Biochemist: What are the two sequences?

Structural biologist: The target is a DUF985 domain-containing protein from unclassified Gammaproteobacteria, possibly just one domain of it: MKKAVKDLIEKLHLEAHIEGGYYKRTYRSSIKVQTDDKTRLINSAIYYLLESHDFSCWHRLKSDEIWHHYCGNHLIIYQIDAKGNFSSILLGNPLEHPNAVPQHNIPAGVWLAAKVVEPDSFSLVGCTVAPGFEFEDLEIGSQHNLLSQYPQHREIILELMHESVKDTATLISL

The starting design is a 63-residue minibinder: SEAEALFDLIEEIVEEAYEAGKITKRDAKVFMGMARDANEMDEEDAEKELEKLLKKLLAFISQ

Biochemist: And the site?

Structural biologist: The binder's second and third helices face target strands bearing Glu15, Arg25 and Arg28, the region around Ile18 and Phe135, and a helix spanning Lys166 to Ile172. All structures and binding outcomes here are computed, not measured.

Biochemist: Does p.Lys55Arg/p.Lys56Tyr, in helix 3, bind more firmly than the start?

Structural biologist: Yes, more firmly by prediction, so it becomes the incumbent. Lys56 hydrogen-bonds to the target backbone at Ile172 and Leu174, whereas Tyr56 nestles against the target's Ile18, Phe135, Thr168, Leu171 and Ile172. Position 55 makes no lasting contact either way, so burying the ring in this greasy patch is the likelier explanation.

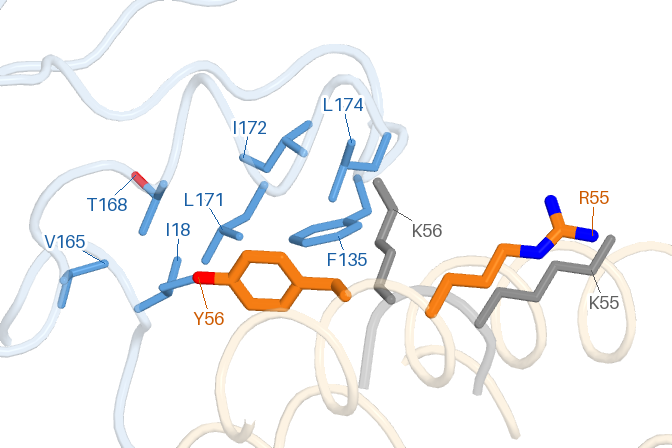
The p.Lys55Arg/p.Lys56Tyr site with target Ile18, Phe135 and Ile172, showing old side chains in gray, new ones in orange and target residues in blue. Here and below, any dashes link polar atoms that lie close in one sampled model; some don't hold up in repeat predictions, and the text doesn't count them.

Biochemist: Does p.Gly33Met/p.Arg36Leu/p.Tyr56Ile weaken the hold?

Structural biologist: Yes, severely in the prediction, which finds no reliable binding arrangement. In helix 2, leucine cannot keep Arg36's salt bridge to target Glu15, and methionine adds bulk near target Tyr23. Isoleucine also lacks Tyr56's broad ring. Any of these could matter.

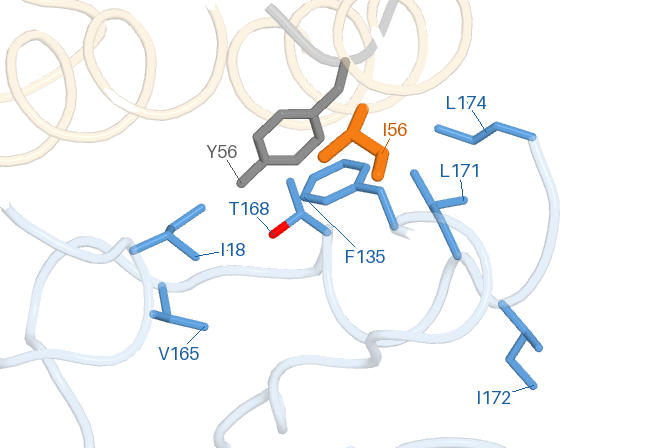
The p.Tyr56Ile site with target Ile18, Phe135 and Leu171.

Biochemist: Is p.Glu40Met/p.Glu49Pro/p.Tyr56Leu a better or a worse binder?

Structural biologist: Much worse as modelled, again without a credible complex. The mutant gives up the ring and the salt bridge from loop residue Glu40 to target Lys24, while proline may disrupt helix 3.

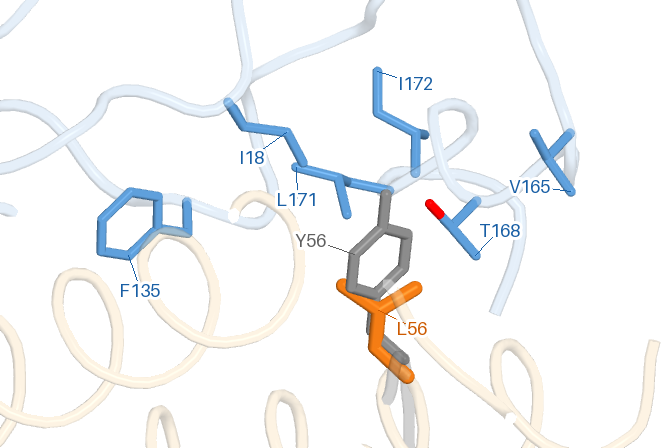
The p.Tyr56Leu site with target Ile18, Phe135 and Ile172.

Biochemist: Does p.Val30Gln/p.Tyr56Phe/p.Gln63Lys bind more firmly than the incumbent?

Structural biologist: No, it is predicted to bind far less firmly, and its placement is uncertain. Val30, in helix 2, rests on target residues Ala16 to Ile18, where a longer, polar glutamine may fit poorly. The terminal Gln63 only grazes the target.

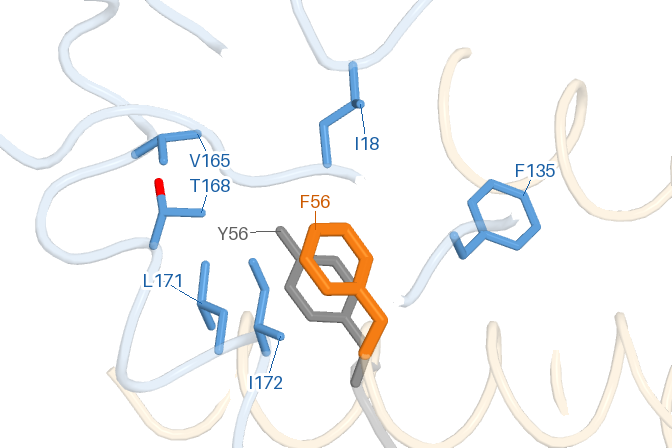
The p.Tyr56Phe site with target Ile18, Thr168 and Leu171.

Biochemist: Does p.Met41Gln/p.Tyr56Phe loosen the grip?

Structural biologist: Yes, drastically in the model, with no trustworthy docking. Loop residue Met41 leans on target Arg28, and Phe56 lacks only tyrosine's hydroxyl. The contacts don't explain so large a loss.

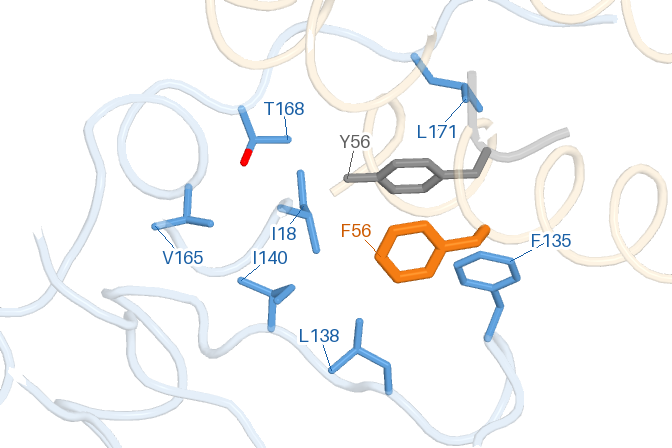
The p.Tyr56Phe site with target Phe135, Leu138 and Ile140.

Biochemist: Is p.Arg26Ser/p.Asp37Arg/p.Ala59Asp better or worse?

Structural biologist: Far worse by prediction, with no dependable complex. In helix 2, Asp37 forms salt bridges with target Arg25 and Arg28, which would probably repel an arginine. Serine is likely too short for Arg26's hydrogen bonds to the target backbone at His17 and Gly21, and Asp59 puts charge near target Leu171.

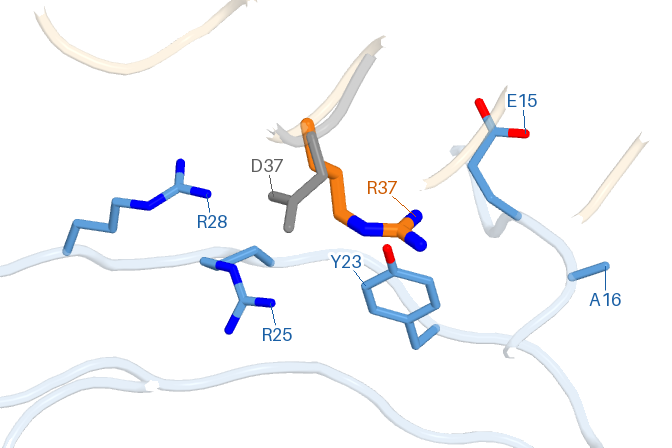
The p.Asp37Arg mutation laid onto the earlier design's pose, with target Arg25 and Arg28.

Biochemist: Is the target held more firmly by p.Arg26Glu/p.Val30Ile/p.Phe60His?

Structural biologist: No, the computed hold is much weaker. Glu26 loses those hydrogen bonds, as expected of a side chain that cannot donate them. Ile30 keeps target Ala16 and Ile18 but loses His17, and His60, in helix 3, gives up a faint contact with target Ser164.

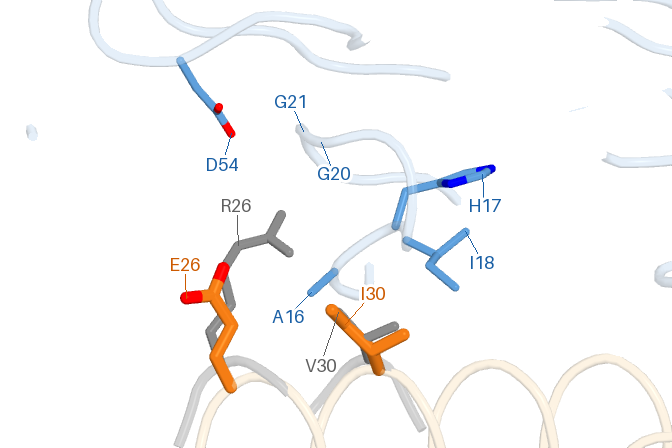
The p.Arg26Glu/p.Val30Ile site with target His17, Ile18 and Gly21.

Biochemist: Does p.Ala28Val/p.Glu49Ser/p.Tyr56Phe reduce the hold?

Structural biologist: Yes, the predicted hold is reduced. Phe56 touches the same target residues as tyrosine, the binder's position 28 stays out of contact, and Ser49 removes a negative charge near target Glu134. The contacts offer no clear reason.

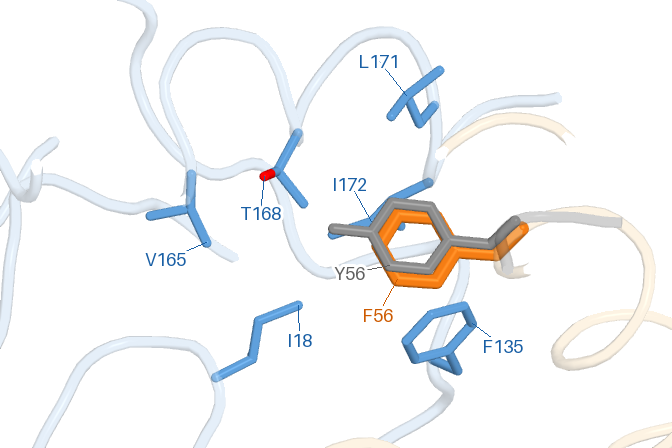
The p.Tyr56Phe site with target Ile18, Phe135 and Ile172.

Biochemist: Does p.Lys29Glu/p.Lys48Arg/p.Glu49Ser make a better or a worse binder?

Structural biologist: A better one by prediction, and all three mutations carry forward. In helix 3, Arg48 forms a salt bridge with target Glu134 that lysine does not, while Ser49 removes the like charge beside it. Together they plausibly suit this acidic spot. Position 29 just brushes target Ala16 either way.

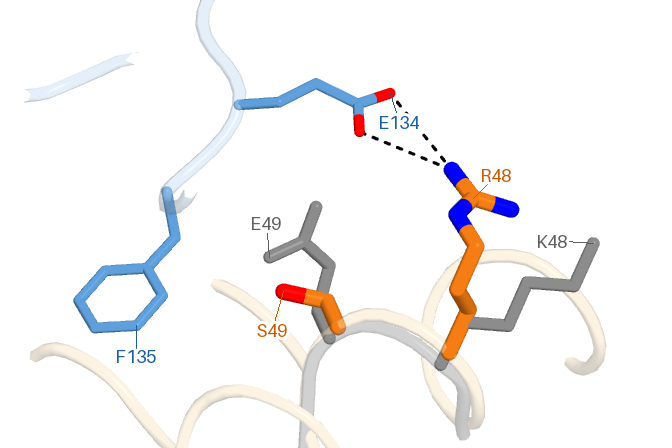
The p.Lys48Arg/p.Glu49Ser site with target Glu134 and Phe135.

Biochemist: Does p.Asp45Ser/p.Tyr56Phe bind more firmly than this incumbent?

Structural biologist: No, less firmly as modelled. Ser45, in helix 3, loses aspartate's salt bridge to target Lys32, and Phe56 trades target Leu171 for Ile172. The bridges from binder Glu40 and Lys52 also go, so no single cause stands out.

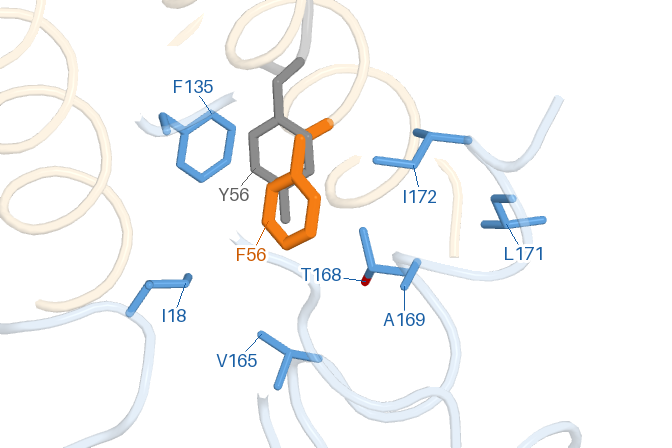
The p.Tyr56Phe site with target Phe135, Leu171 and Ile172.

Biochemist: Does p.Arg36Gln/p.Ala38Gly/p.Leu53Pro weaken binding?

Structural biologist: Yes, predicted binding is weaker. Neutral Gln36 loses the salt bridge to target Glu15. Pro53 still meets target Phe135, as leucine does, but proline and glycine may unsettle helices 3 and 2, respectively.

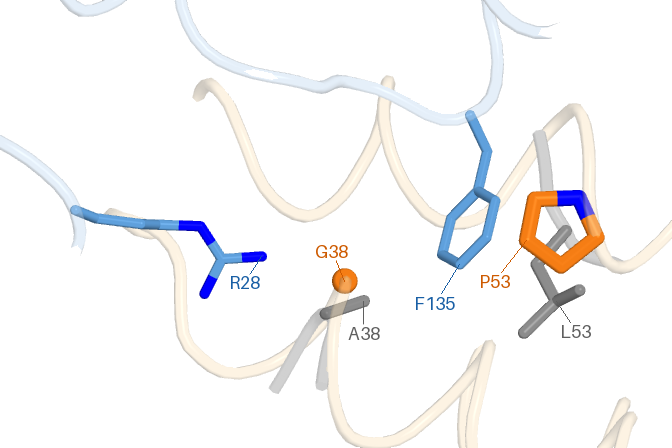
The p.Ala38Gly/p.Leu53Pro site with target Arg28 and Phe135.

Biochemist: Is p.Asp37Glu/p.Met41Asp/p.Gln63Leu an improvement or a setback?

Structural biologist: A large predicted setback. Glu37 reaches target Tyr23 but loses the salt bridges to Arg25 and Arg28, which pass to the binder's Asp41. Leu63 gains target Leu171, yet binder Arg48 loses its bridge to target Glu134. I suspect that where the acid sits matters, beyond its charge.

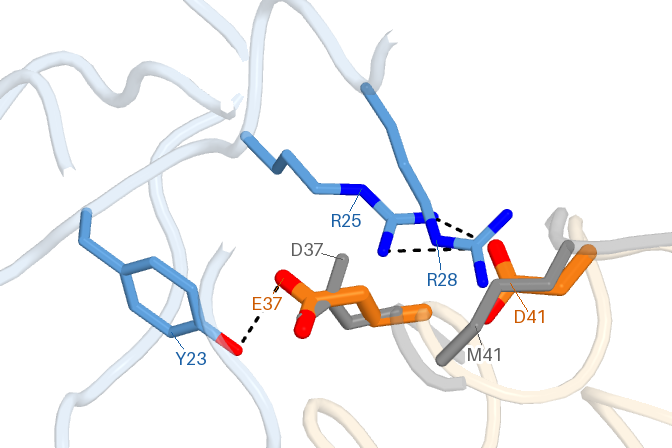
The p.Asp37Glu/p.Met41Asp site with target Tyr23, Arg25 and Arg28.

Biochemist: Does p.Val30Ala/p.Met41Thr/p.Asp45Ser hold the target more firmly?

Structural biologist: Yes, more firmly in the prediction, making it the new incumbent. Ala30 keeps valine's contacts with less bulk. Thr41 leaves target Arg28 to hydrogen-bond with Glu134, and Ser45 sheds a charge near that glutamate. Binder Met34 gains target Phe133. Closer seating may outweigh the salt bridges lost, including those of binder Asp45 and Arg48, though no mutation is tested alone.

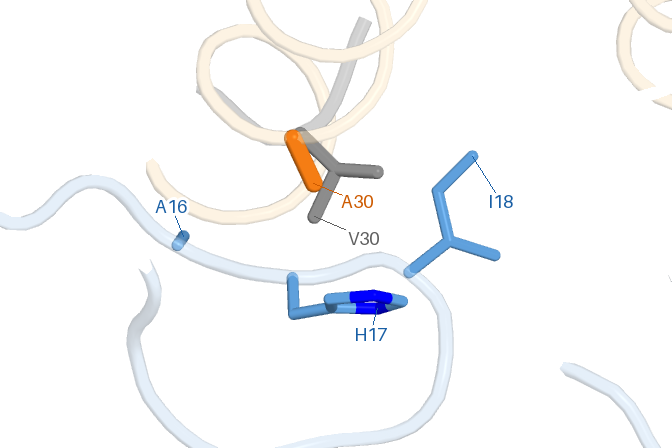
The p.Val30Ala site with target Ala16, His17 and Ile18.

Biochemist: Does p.Asp37Gly/p.Leu53Val/p.Gln63Tyr reduce the hold?

Structural biologist: Yes, the computed hold falls sharply. Gly37 cannot bridge the target's arginines, and the shorter Val53 no longer reaches target Phe135. Tyr63 lies against target Asp167 and Thr168 but forfeits the hydrogen bonds that Gln63 now makes to Ser164 and Thr168.

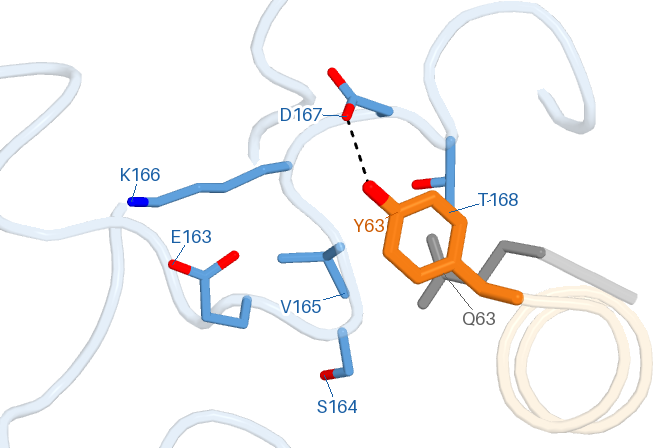
The p.Gln63Tyr site with target Ser164, Asp167 and Thr168.

Biochemist: Is p.Thr41Met/p.Arg55Lys/p.Tyr56Phe a better or a worse binder?

Structural biologist: A far worse one, by prediction. Met41 cannot keep threonine's hydrogen bond to target Glu134, and Lys55 only skims target Ile172, where Arg55 now rests. Phe56 keeps the ring's contacts and adds target Phe135, so lost packing there is an unlikely cause.

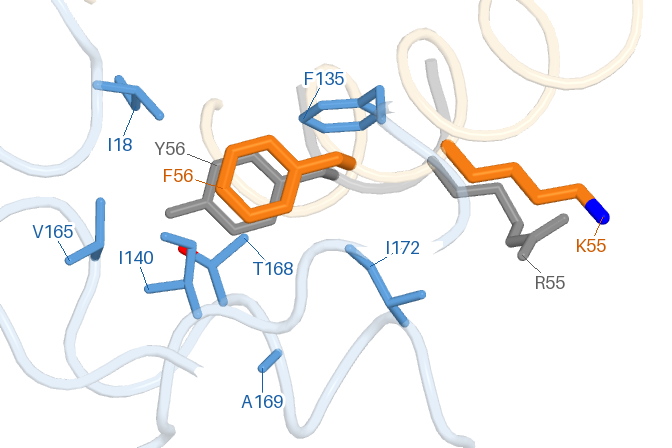
The p.Arg55Lys/p.Tyr56Phe site with target Phe135, Ile140 and Ile172.

Biochemist: Does p.Asp37Glu/p.Arg48Lys/p.Tyr56Lys bind more firmly than the incumbent?

Structural biologist: No, far less firmly as modelled, with no convincing complex. It lengthens the acid facing the target's arginines, alters Arg48, now paired with target Glu136, and puts a charge in the ring's nonpolar patch. All three could contribute.

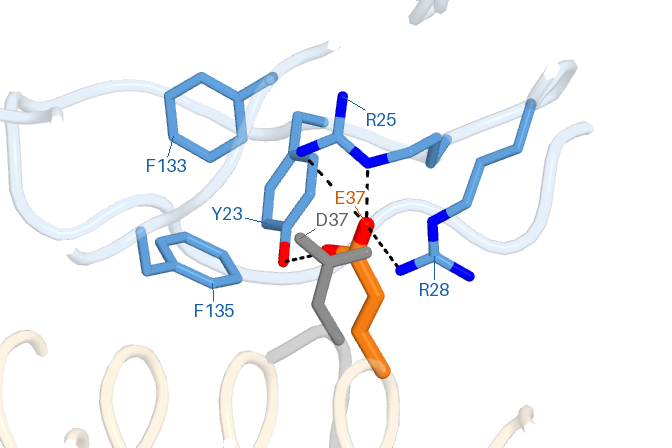
The p.Asp37Glu site with target Tyr23, Arg25 and Arg28.

Biochemist: Does p.Glu40Gln/p.Arg48Glu/p.Tyr56Ser weaken the hold?

Structural biologist: Yes, greatly in the prediction, which cannot place it reliably. Gln40 lacks the charge for Glu40's present bridge to target Arg28, Glu48 would face the like-charged target Glu136, and serine is probably too small to cover the patch.

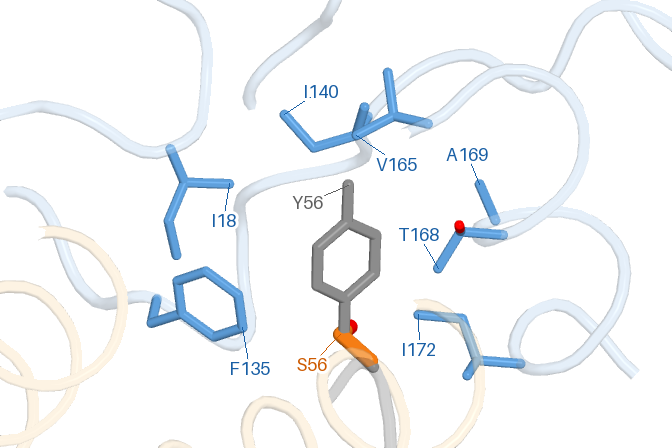
The p.Tyr56Ser mutation laid onto the earlier design's pose, with target Ile18, Ile140 and Ile172.

Biochemist: Which design is best overall?

Structural biologist: The one carrying p.Lys29Glu/p.Val30Ala/p.Met41Thr/p.Asp45Ser/p.Lys48Arg/p.Glu49Ser/p.Lys55Arg/p.Lys56Tyr. Its interface is confidently modelled, and it is predicted to bind far better than the start: SEAEALFDLIEEIVEEAYEAGKITKRDAEAFMGMARDANETDEESAERSLEKLLRYLLAFISQ

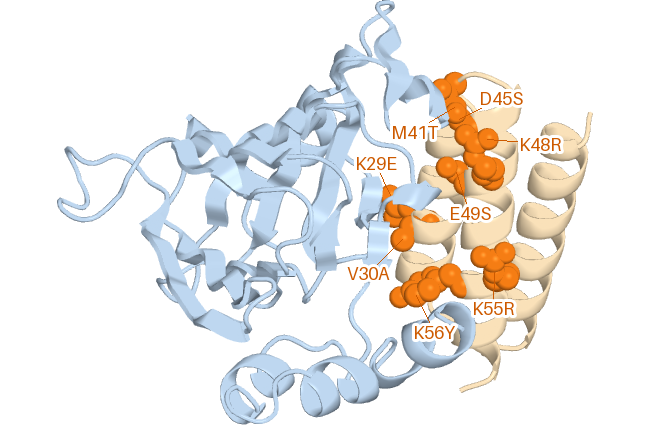
The whole final complex, with the target pale blue, the binder pale orange and side chains that differ from the start as orange spheres.

Biochemist: So what does this target want from a binder?

Structural biologist: The predictions favor tyrosine at binder position 56, against the target's Ile18, Ile140, Thr168 and Ile172, with nonpolar Met34 and Leu53 covering target Phe135 and a small residue at 30. They favor arginine at 26 for the target backbone, arginine at 36 for target Glu15, and aspartate at 37 for target Arg25 and Arg28. Around target Glu134 and Glu136, they prefer arginine at binder position 48 and small, neutral polar residues at 41, 45 and 49.

They disfavor helix prolines, reversed charges at 26, 37 or 48, and replacing Asp37 or Tyr56, even with glutamate or phenylalanine. Since every mutant combines changes, each preference remains an inference.